# Mutations in a nanobody designed against a DUF1318 protein

The target is a DUF1318 domain-containing protein from Rhodospirillaceae, and the sequence used may cover only one domain. Its binding site is largely helical and mixes hydrophobic, polar and charged side chains. The binder is a 126-residue nanobody (VHH).

Target sequence: MTPTPPTATAHRPGLRRAMLALMAGPVLALSLAAGTAPAAAQSLDQLRANGQVCERPDGLLHVLSGGPGVQQTVDQINQQRLSTYQQVARDTNTKIEQVRIISGEKLRAKYGGCP

Starting nanobody: QVQLQESGGGLVQAGGSLRLSCAASGNISRHYDMGWYRQAPGKERELVASIYIIMPPDYADSVKGRFTISRDNAKNTVYLQMNSLKPEDTAVYYCAAERLLKVSSSPLSEENYGYWGQGTQVTVSS

Predicted starting complex, target first:
Amino acid sequence: MTPTPPTATAHRPGLRRAMLALMAGPVLALSLAAGTAPAAAQSLDQLRANGQVCERPDGLLHVLSGGPGVQQTVDQINQQRLSTYQQVARDTNTKIEQVRIISGEKLRAKYGGCP
Amino acid sequence: QVQLQESGGGLVQAGGSLRLSCAASGNISRHYDMGWYRQAPGKERELVASIYIIMPPDYADSVKGRFTISRDNAKNTVYLQMNSLKPEDTAVYYCAAERLLKVSSSPLSEENYGYWGQGTQVTVSS
Repeated sequence: MTPTPPTATAHRPGLRRAMLALMAGPVLALSLAAGTAPAAAQSLDQLRANGQVCERPDGLLHVLSGGPGVQQTVDQINQQRLSTYQQVARDTNTKIEQVRIISGEKLRAKYGGCP
Repeated sequence: QVQLQESGGGLVQAGGSLRLSCAASGNISRHYDMGWYRQAPGKERELVASIYIIMPPDYADSVKGRFTISRDNAKNTVYLQMNSLKPEDTAVYYCAAERLLKVSSSPLSEENYGYWGQGTQVTVSS
């Protein structure tokens, strides 16, 4: 018994003039565009899924595994986080250390902390 | 002083969609964590969705995949897009904003929110 091959072709005759397959093309393009997240966000999701990073109590990421490329990515994310924490501290007239600790608590609650 | 004003509630058929808006005074939408809560008759107020400064949004399990929270910093407004609505979604919906530095035992705790809107009614008929 042969398995049914995966078929991506439209089985619907109503779209034969669709023409104009071109219509399907724009839909696929929109799906691809919707799938593109900021590089930092997608890279972090991948690092989390691979178990390569963890959340510190001070609101920054720690590298658990991986080479210099992983460390470079984490350093970029941490710099973006620090910039955000500094902006929040200025806007709320608070010390950055307090912003970092509270942010770390929220991040650890959501993603789990470092071992 | 921060003031929050909800809009966009109303009556909609099951399976329909609504978009709630929460307009904030001042520049708080990019400097506060914000959330949507709802309260159905005879029930306690519950968290629906949260949007954070540093983290992706979070959602109650009952609305995941159907509701999307978003922020427009230029308009100082937070939105709740509600799709595939069910009669169980019928409630008064409240917008809330949390000062980042008011700590509680839970980041999603109601006691962390210092500013609340007056609420907007959402009614989903079958």

Every structure and outcome here is computed, and nothing has been measured. Residues are numbered sequentially along each chain, without an antibody numbering scheme. Mutations are always in the nanobody. Each trial modifies the best design so far, called the reference, and is compared with it.

## Trial 1: M55L

M55, in CDR2, rests against target K106, L107 and K110. Replacing it with leucine is predicted to impair binding, so the starting design remains the reference. The variant cannot be placed reliably on the target, which leaves no contacts to explain the result.

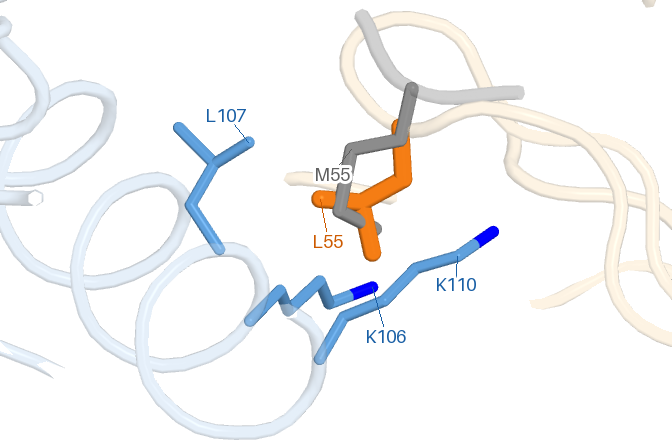
M55L is overlaid on the earlier pose near target K106, L107 and K110, with the old side chain gray, the new one orange and target residues blue. In every panel, a dashed line is a polar contact in that particular model; the text follows the consensus of the predictions, so the two can differ.

## Trial 2: P56S and L100F

P56, in CDR2, makes a backbone hydrogen bond to target K110, and L100, in CDR3, lies against target V88 and I102. With both mutated, predicted affinity is much higher, and this design becomes the reference.

S56 hydrogen-bonds through the backbone to K110 and Y111. F100 contacts V88, S103 and K106 and adds a backbone hydrogen bond to K106. Nanobody H31 gains contact with V88, and L101 with V88 and T92, while the salt bridge from nanobody D33 to K106 is lost. The larger ring and a less constrained CDR2 backbone may both improve the fit, but their contributions cannot be separated.

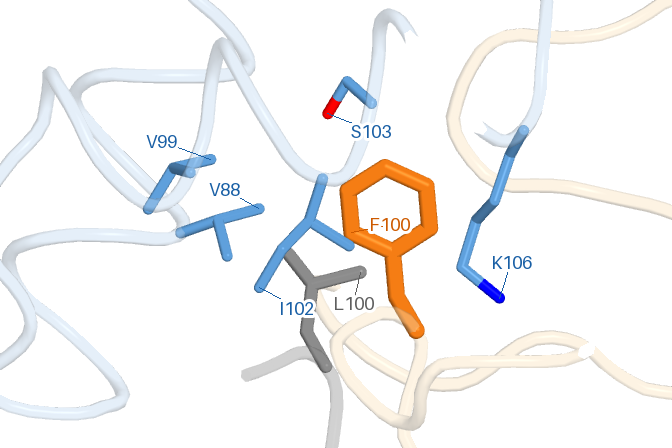
L100F is shown with target V88, V99, I102, S103 and K106.

## Trial 3: I53Q

I53, in CDR2, only grazes target T84 and V88. The glutamine variant ranks far lower and is dropped. Q53 has no consistent contact with the target, and the returning D33 salt bridge to K106 does not compensate. So small a contact change hardly explains the loss; isoleucine may help shape the loop.

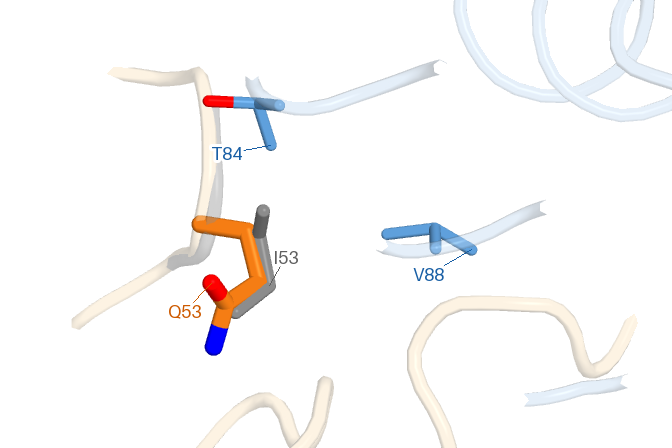
I53Q is shown beside target T84 and V88.

## Trial 4: L101Y

L101, in CDR3, nestles among target V88, T92, T94, V99 and I102. Tyrosine here is predicted to impair binding severely and is not kept. The pose shifts, Y101 merely brushes T92, T94, Q98 and I102, and nanobody K102 loses its backbone hydrogen bond to target K106, although the D33 salt bridge reappears. A long ring with a polar tip probably fits poorly in this mostly nonpolar patch.

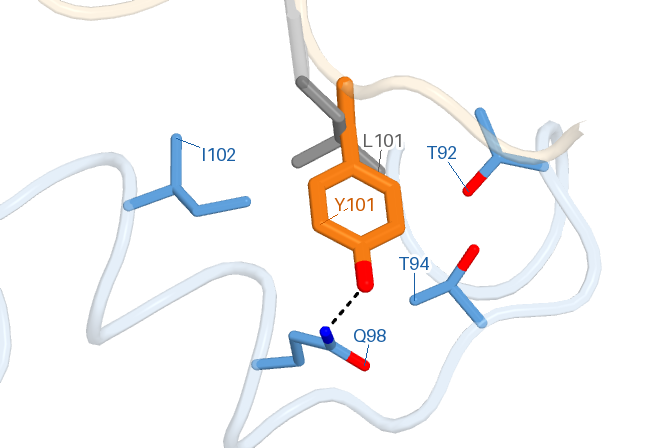
L101Y is shown near target T92, T94, Q98 and I102, with the old binder overlaid on the new pose.

## Trial 5: H31A and I53T

H31, in CDR1, sits against target V88, D91 and T92, while I53 lightly touches T84 and V88. Predicted affinity is lower for the double mutant, and the reference stands. In a shifted pose, A31 only just reaches T92, and T53 keeps the faint contacts of isoleucine. Either the missing histidine ring or the smaller, more polar residue at 53 could be responsible.

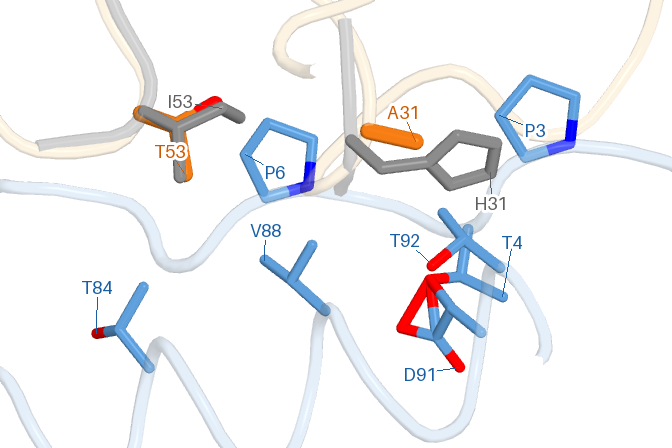
H31A and I53T are shown with target residues including T84, V88, D91 and T92.

## Trial 6: I28T

I28, in CDR1, makes no lasting contact with the target. Threonine is predicted to improve binding, and the new reference carries I28T, P56S and L100F. T28 also stays clear of the target, so direct contacts do not explain the gain. An indirect effect on the conformation of CDR1 is possible.

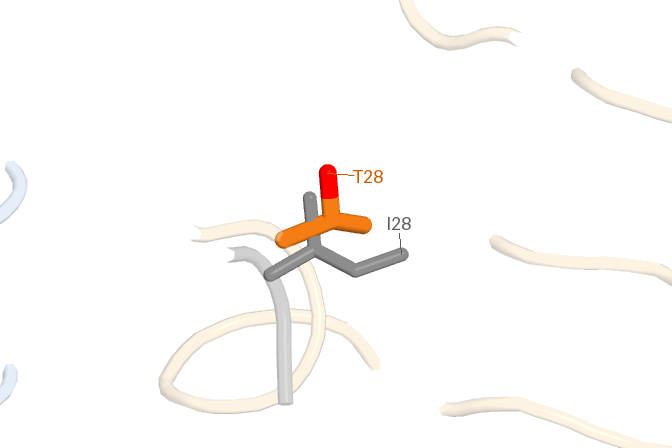
I28T is shown with no target residue close enough to be drawn.

## Trial 7: H31D

H31 still contacts target V88, D91 and T92. With aspartate in its place, the design ranks lower and is set aside. D31 retains only T92, and neighboring R30 loses its backbone hydrogen bond to target Q87, though F100 gains contact with V88. A carboxylate close to the acidic D91 is plausibly unfavorable.

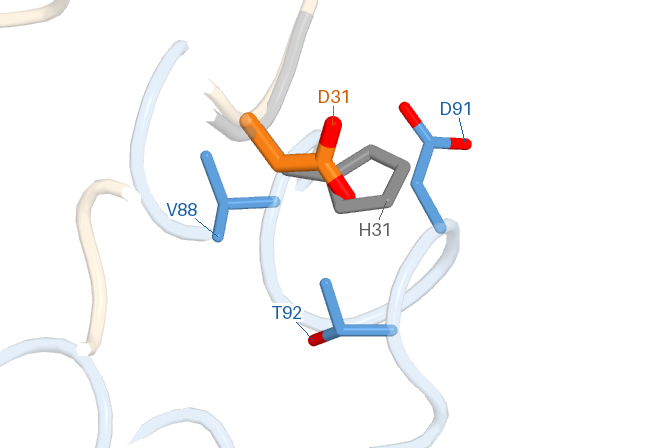
H31D is shown with target V88, D91 and T92.

## Trial 8: H31A and M55L

This pair alters H31, against target V88, D91 and T92, and M55, now against K106, L107, K110 and Y111. Predicted affinity is about the same, and neither mutation is adopted.

A31 skims T92, and L55 keeps K106, L107 and K110. New contacts from S56 to Y111 and F100 to V88 may offset those lost from R30 to Q87 and L101 to V88. The histidine appears dispensable here, which hints that I53T contributed to the loss in trial 5, although the backgrounds differ.

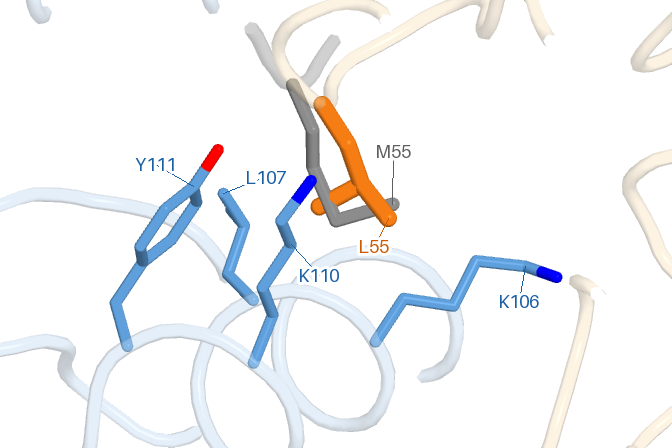
M55L is shown with target K106, L107, K110 and Y111.

## Trial 9: M55I and S56G

M55 lies along target K106, L107, K110 and Y111, and S56 makes backbone hydrogen bonds to K110 and Y111. Together the mutations are predicted to impair binding sharply, so they are discarded.

I55 no longer contacts K110, G56 does not engage the target consistently, and R30 loses its bond to Q87. Gains elsewhere, including a hydrogen bond from H31 to D91, are not enough. A β-branched isoleucine or a flexible glycine could each disturb the backbone that faces K110.

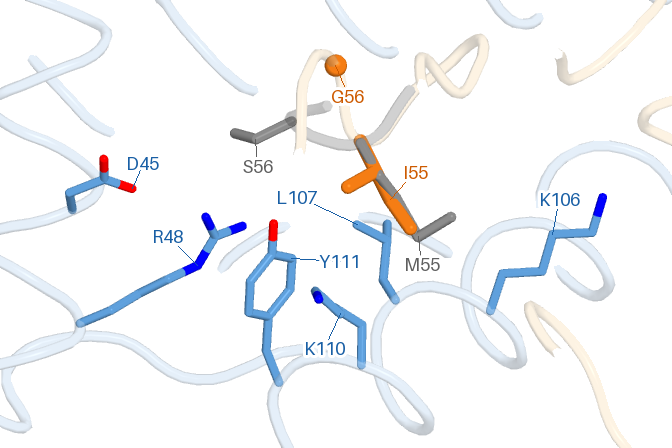
M55I and S56G are shown with target residues including K106, L107, K110 and Y111.

## Trial 10: D33Y and D58N

D33, in CDR1, makes only marginal contact with target K106, whereas D58, in CDR2, forms a salt bridge with K110. The double mutant ranks far below the reference, which is retained.

Y33 leans on K106, and N58 contacts and hydrogen-bonds to K110. The pose shifts, and R30 loses its hold on Q87 and D91, while H31 gains contacts there. Removing negative charge opposite these lysines is a likely cost, but the bulk of tyrosine may also displace the nanobody.

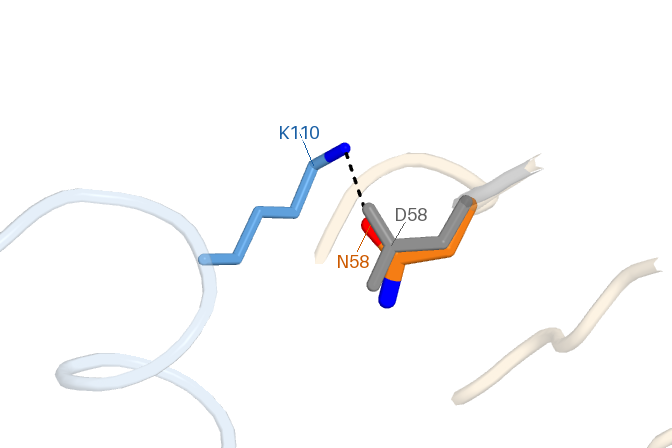
D58N is shown beside target K110, with the old binder overlaid on the new pose.

## Trial 11: M55L

M55, in contact with target K106, L107, K110 and Y111, is now changed to leucine alone. Predicted affinity is essentially unchanged, and methionine stays. L55 keeps L107 and K110, which seems sufficient here. The contrast with trial 1 suggests that tolerance for leucine depends on the rest of the design.

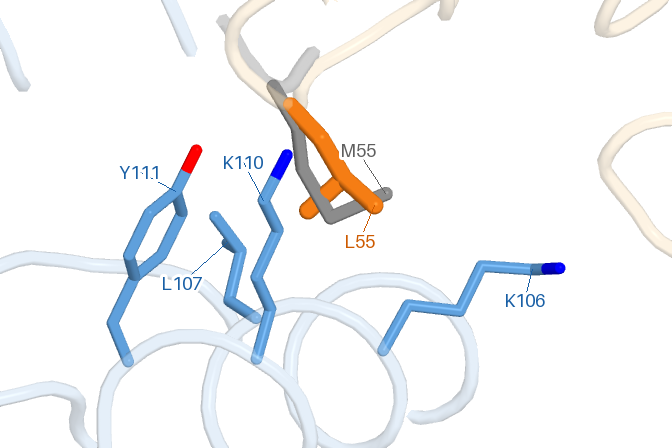
M55L is shown among target K106, L107, K110 and Y111.

## Trial 12: S56E

S56 reaches target K110 and Y111 through backbone hydrogen bonds. The glutamate variant ranks about level with the reference and does not replace it. E56 makes the same bonds, suggesting that the position works mainly through its backbone and gains little from a negative charge.

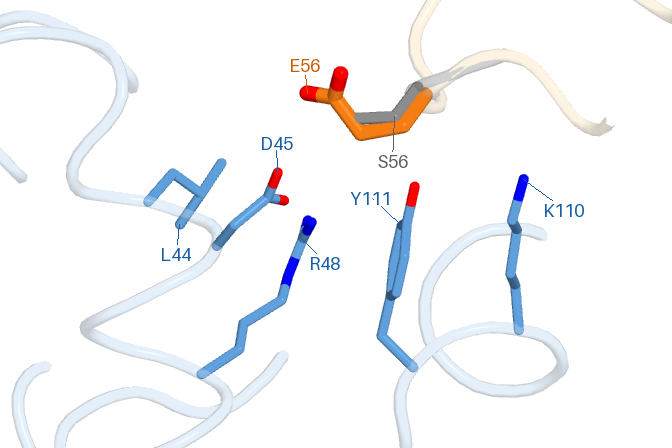
S56E is shown with target residues including R48, K110 and Y111.

## Trial 13: I54K and P57E

In CDR2, I54 fits against target T84, Y85, S103 and L107, and P57 is in glancing contact with K110. Predicted affinity is much lower with these mutations, and both are dropped. No reliable pose emerges. Lysine may be hard to accommodate against Y85 and L107, and losing proline may loosen the loop, but neither cause is isolated.

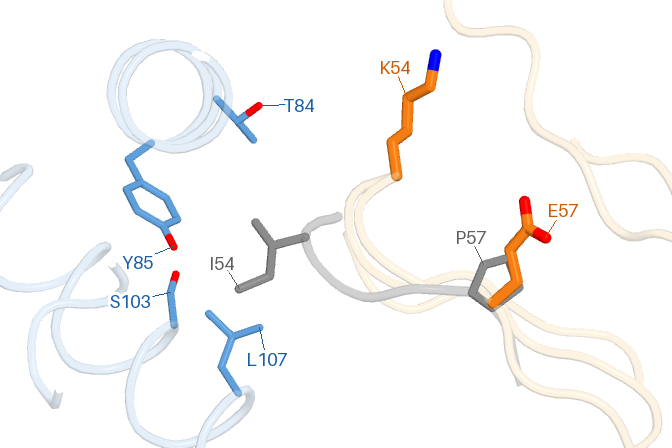
The I54K and P57E variant is overlaid on the earlier pose near target T84, Y85, S103 and L107.

## Trial 14: I54M

Methionine replaces I54, which spans target T84, Y85, S103 and L107. The design ranks far lower, so isoleucine is kept. M54 contacts R81, T84 and Y85 but leaves S103 and L107, and R30 loses its bond to Q87. Hydrophobicity alone seems insufficient; the compact, branched shape of isoleucine probably matters.

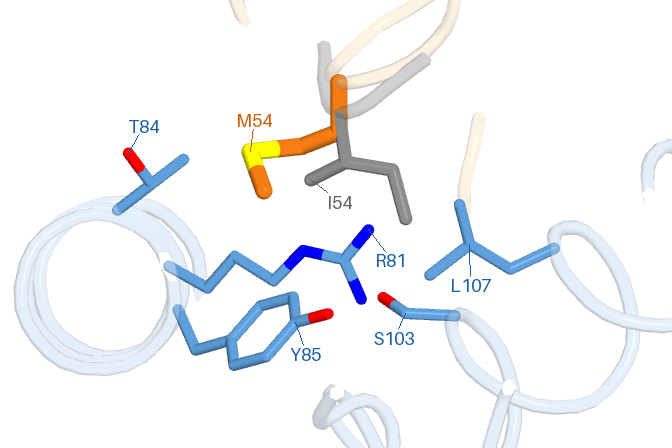
I54M is shown with target R81, T84, Y85, S103 and L107.

## Trial 15: D33W and I54F

Aromatic residues replace D33, at the edge of target K106, and I54, against T84, Y85, S103 and L107. The pair is predicted to impair binding greatly and is not carried forward.

W33 finds no stable partner on the target, and F54, like M54, contacts only R81, T84 and Y85. Nanobody E98 gains a salt bridge to K106, but R30, H31 and F100 each lose a contact. The resemblance to I54M suggests a poor fit at 54, though tryptophan may share the blame.

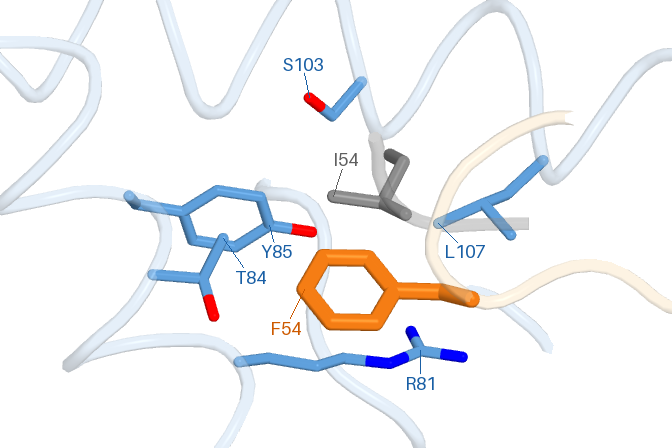
I54F is shown with target R81, T84, Y85, S103 and L107.

## Trial 16: I54D

Aspartate is placed where I54 meets target T84, Y85, S103 and L107. Predicted affinity is far lower, and the reference is unchanged. The complex cannot be modelled with confidence. A short, charged side chain would presumably give up nonpolar contact and be costly to bury.

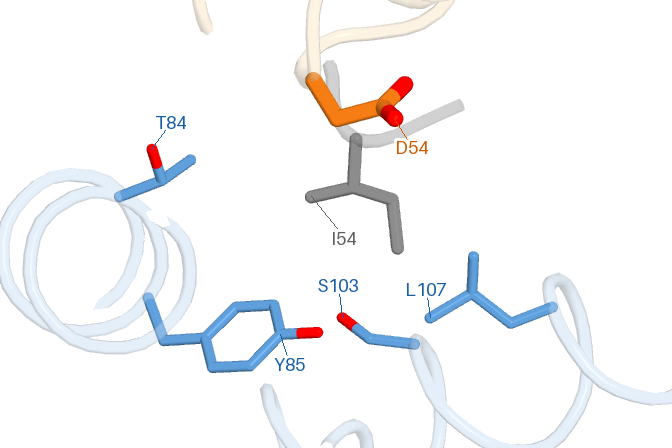
I54D is overlaid on the earlier pose near target T84, Y85, S103 and L107.

## Trial 17: S56P and L101Y

S56, backbone-bonded to target K110 and Y111, reverts to proline, and tyrosine replaces L101 among V88, T92, T94, V99 and I102. This combination ranks much lower and is not adopted.

P56 keeps only the bond to K110, Y101 just grazes Q98 and I102, and R30 loses contact with Q87. Because L101Y alone causes a large predicted loss in trial 4, it may account for much of this one, leaving the effect of proline unresolved.

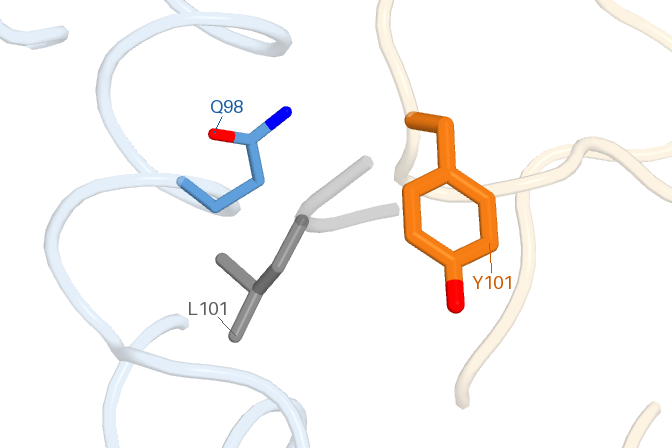
L101Y is shown near target Q98, with the old binder overlaid on the new pose.

## The final design

The best design is the one from trial 6, carrying I28T, P56S and L100F. It ranks far above the starting nanobody, and its interface is predicted with confidence.

Final sequence: QVQLQESGGGLVQAGGSLRLSCAASGNTSRHYDMGWYRQAPGKERELVASIYIIMSPDYADSVKGRFTISRDNAKNTVYLQMNSLKPEDTAVYYCAAERFLKVSSSPLSEENYGYWGQGTQVTVSS

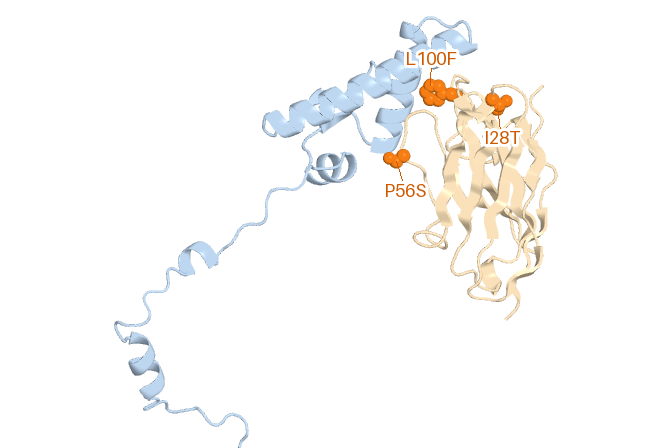
The final complex is shown with the target pale blue, the nanobody pale orange and the side chains that differ from the start as orange spheres.

## What the target wants from a binder

The predictions favor branched aliphatic side chains at two nanobody positions: isoleucine at 54, spanning target T84, Y85, S103 and L107, and leucine at 101, among V88, T92, T94, V99 and I102. Every replacement tried at either ranks far lower, including M54, D54 and Y101 on their own.

Around target K106 to Y111, the predictions favor methionine at 55 (leucine is comparable in the final background), serine or glutamate at 56 to preserve the backbone hydrogen bonds, and phenylalanine at 100. The salt bridge from D58 to K110 appears worth keeping. Support for F100 and D58 comes only from paired mutations.

In CDR1, R30 engages target Q87 and D91 in the final model, though it is never mutated. Position 31 can accept histidine or alanine, while aspartate is best avoided. The predictions also favor threonine at 28 and isoleucine at 53 despite little or no target contact, and they give no support to large aromatics at 33.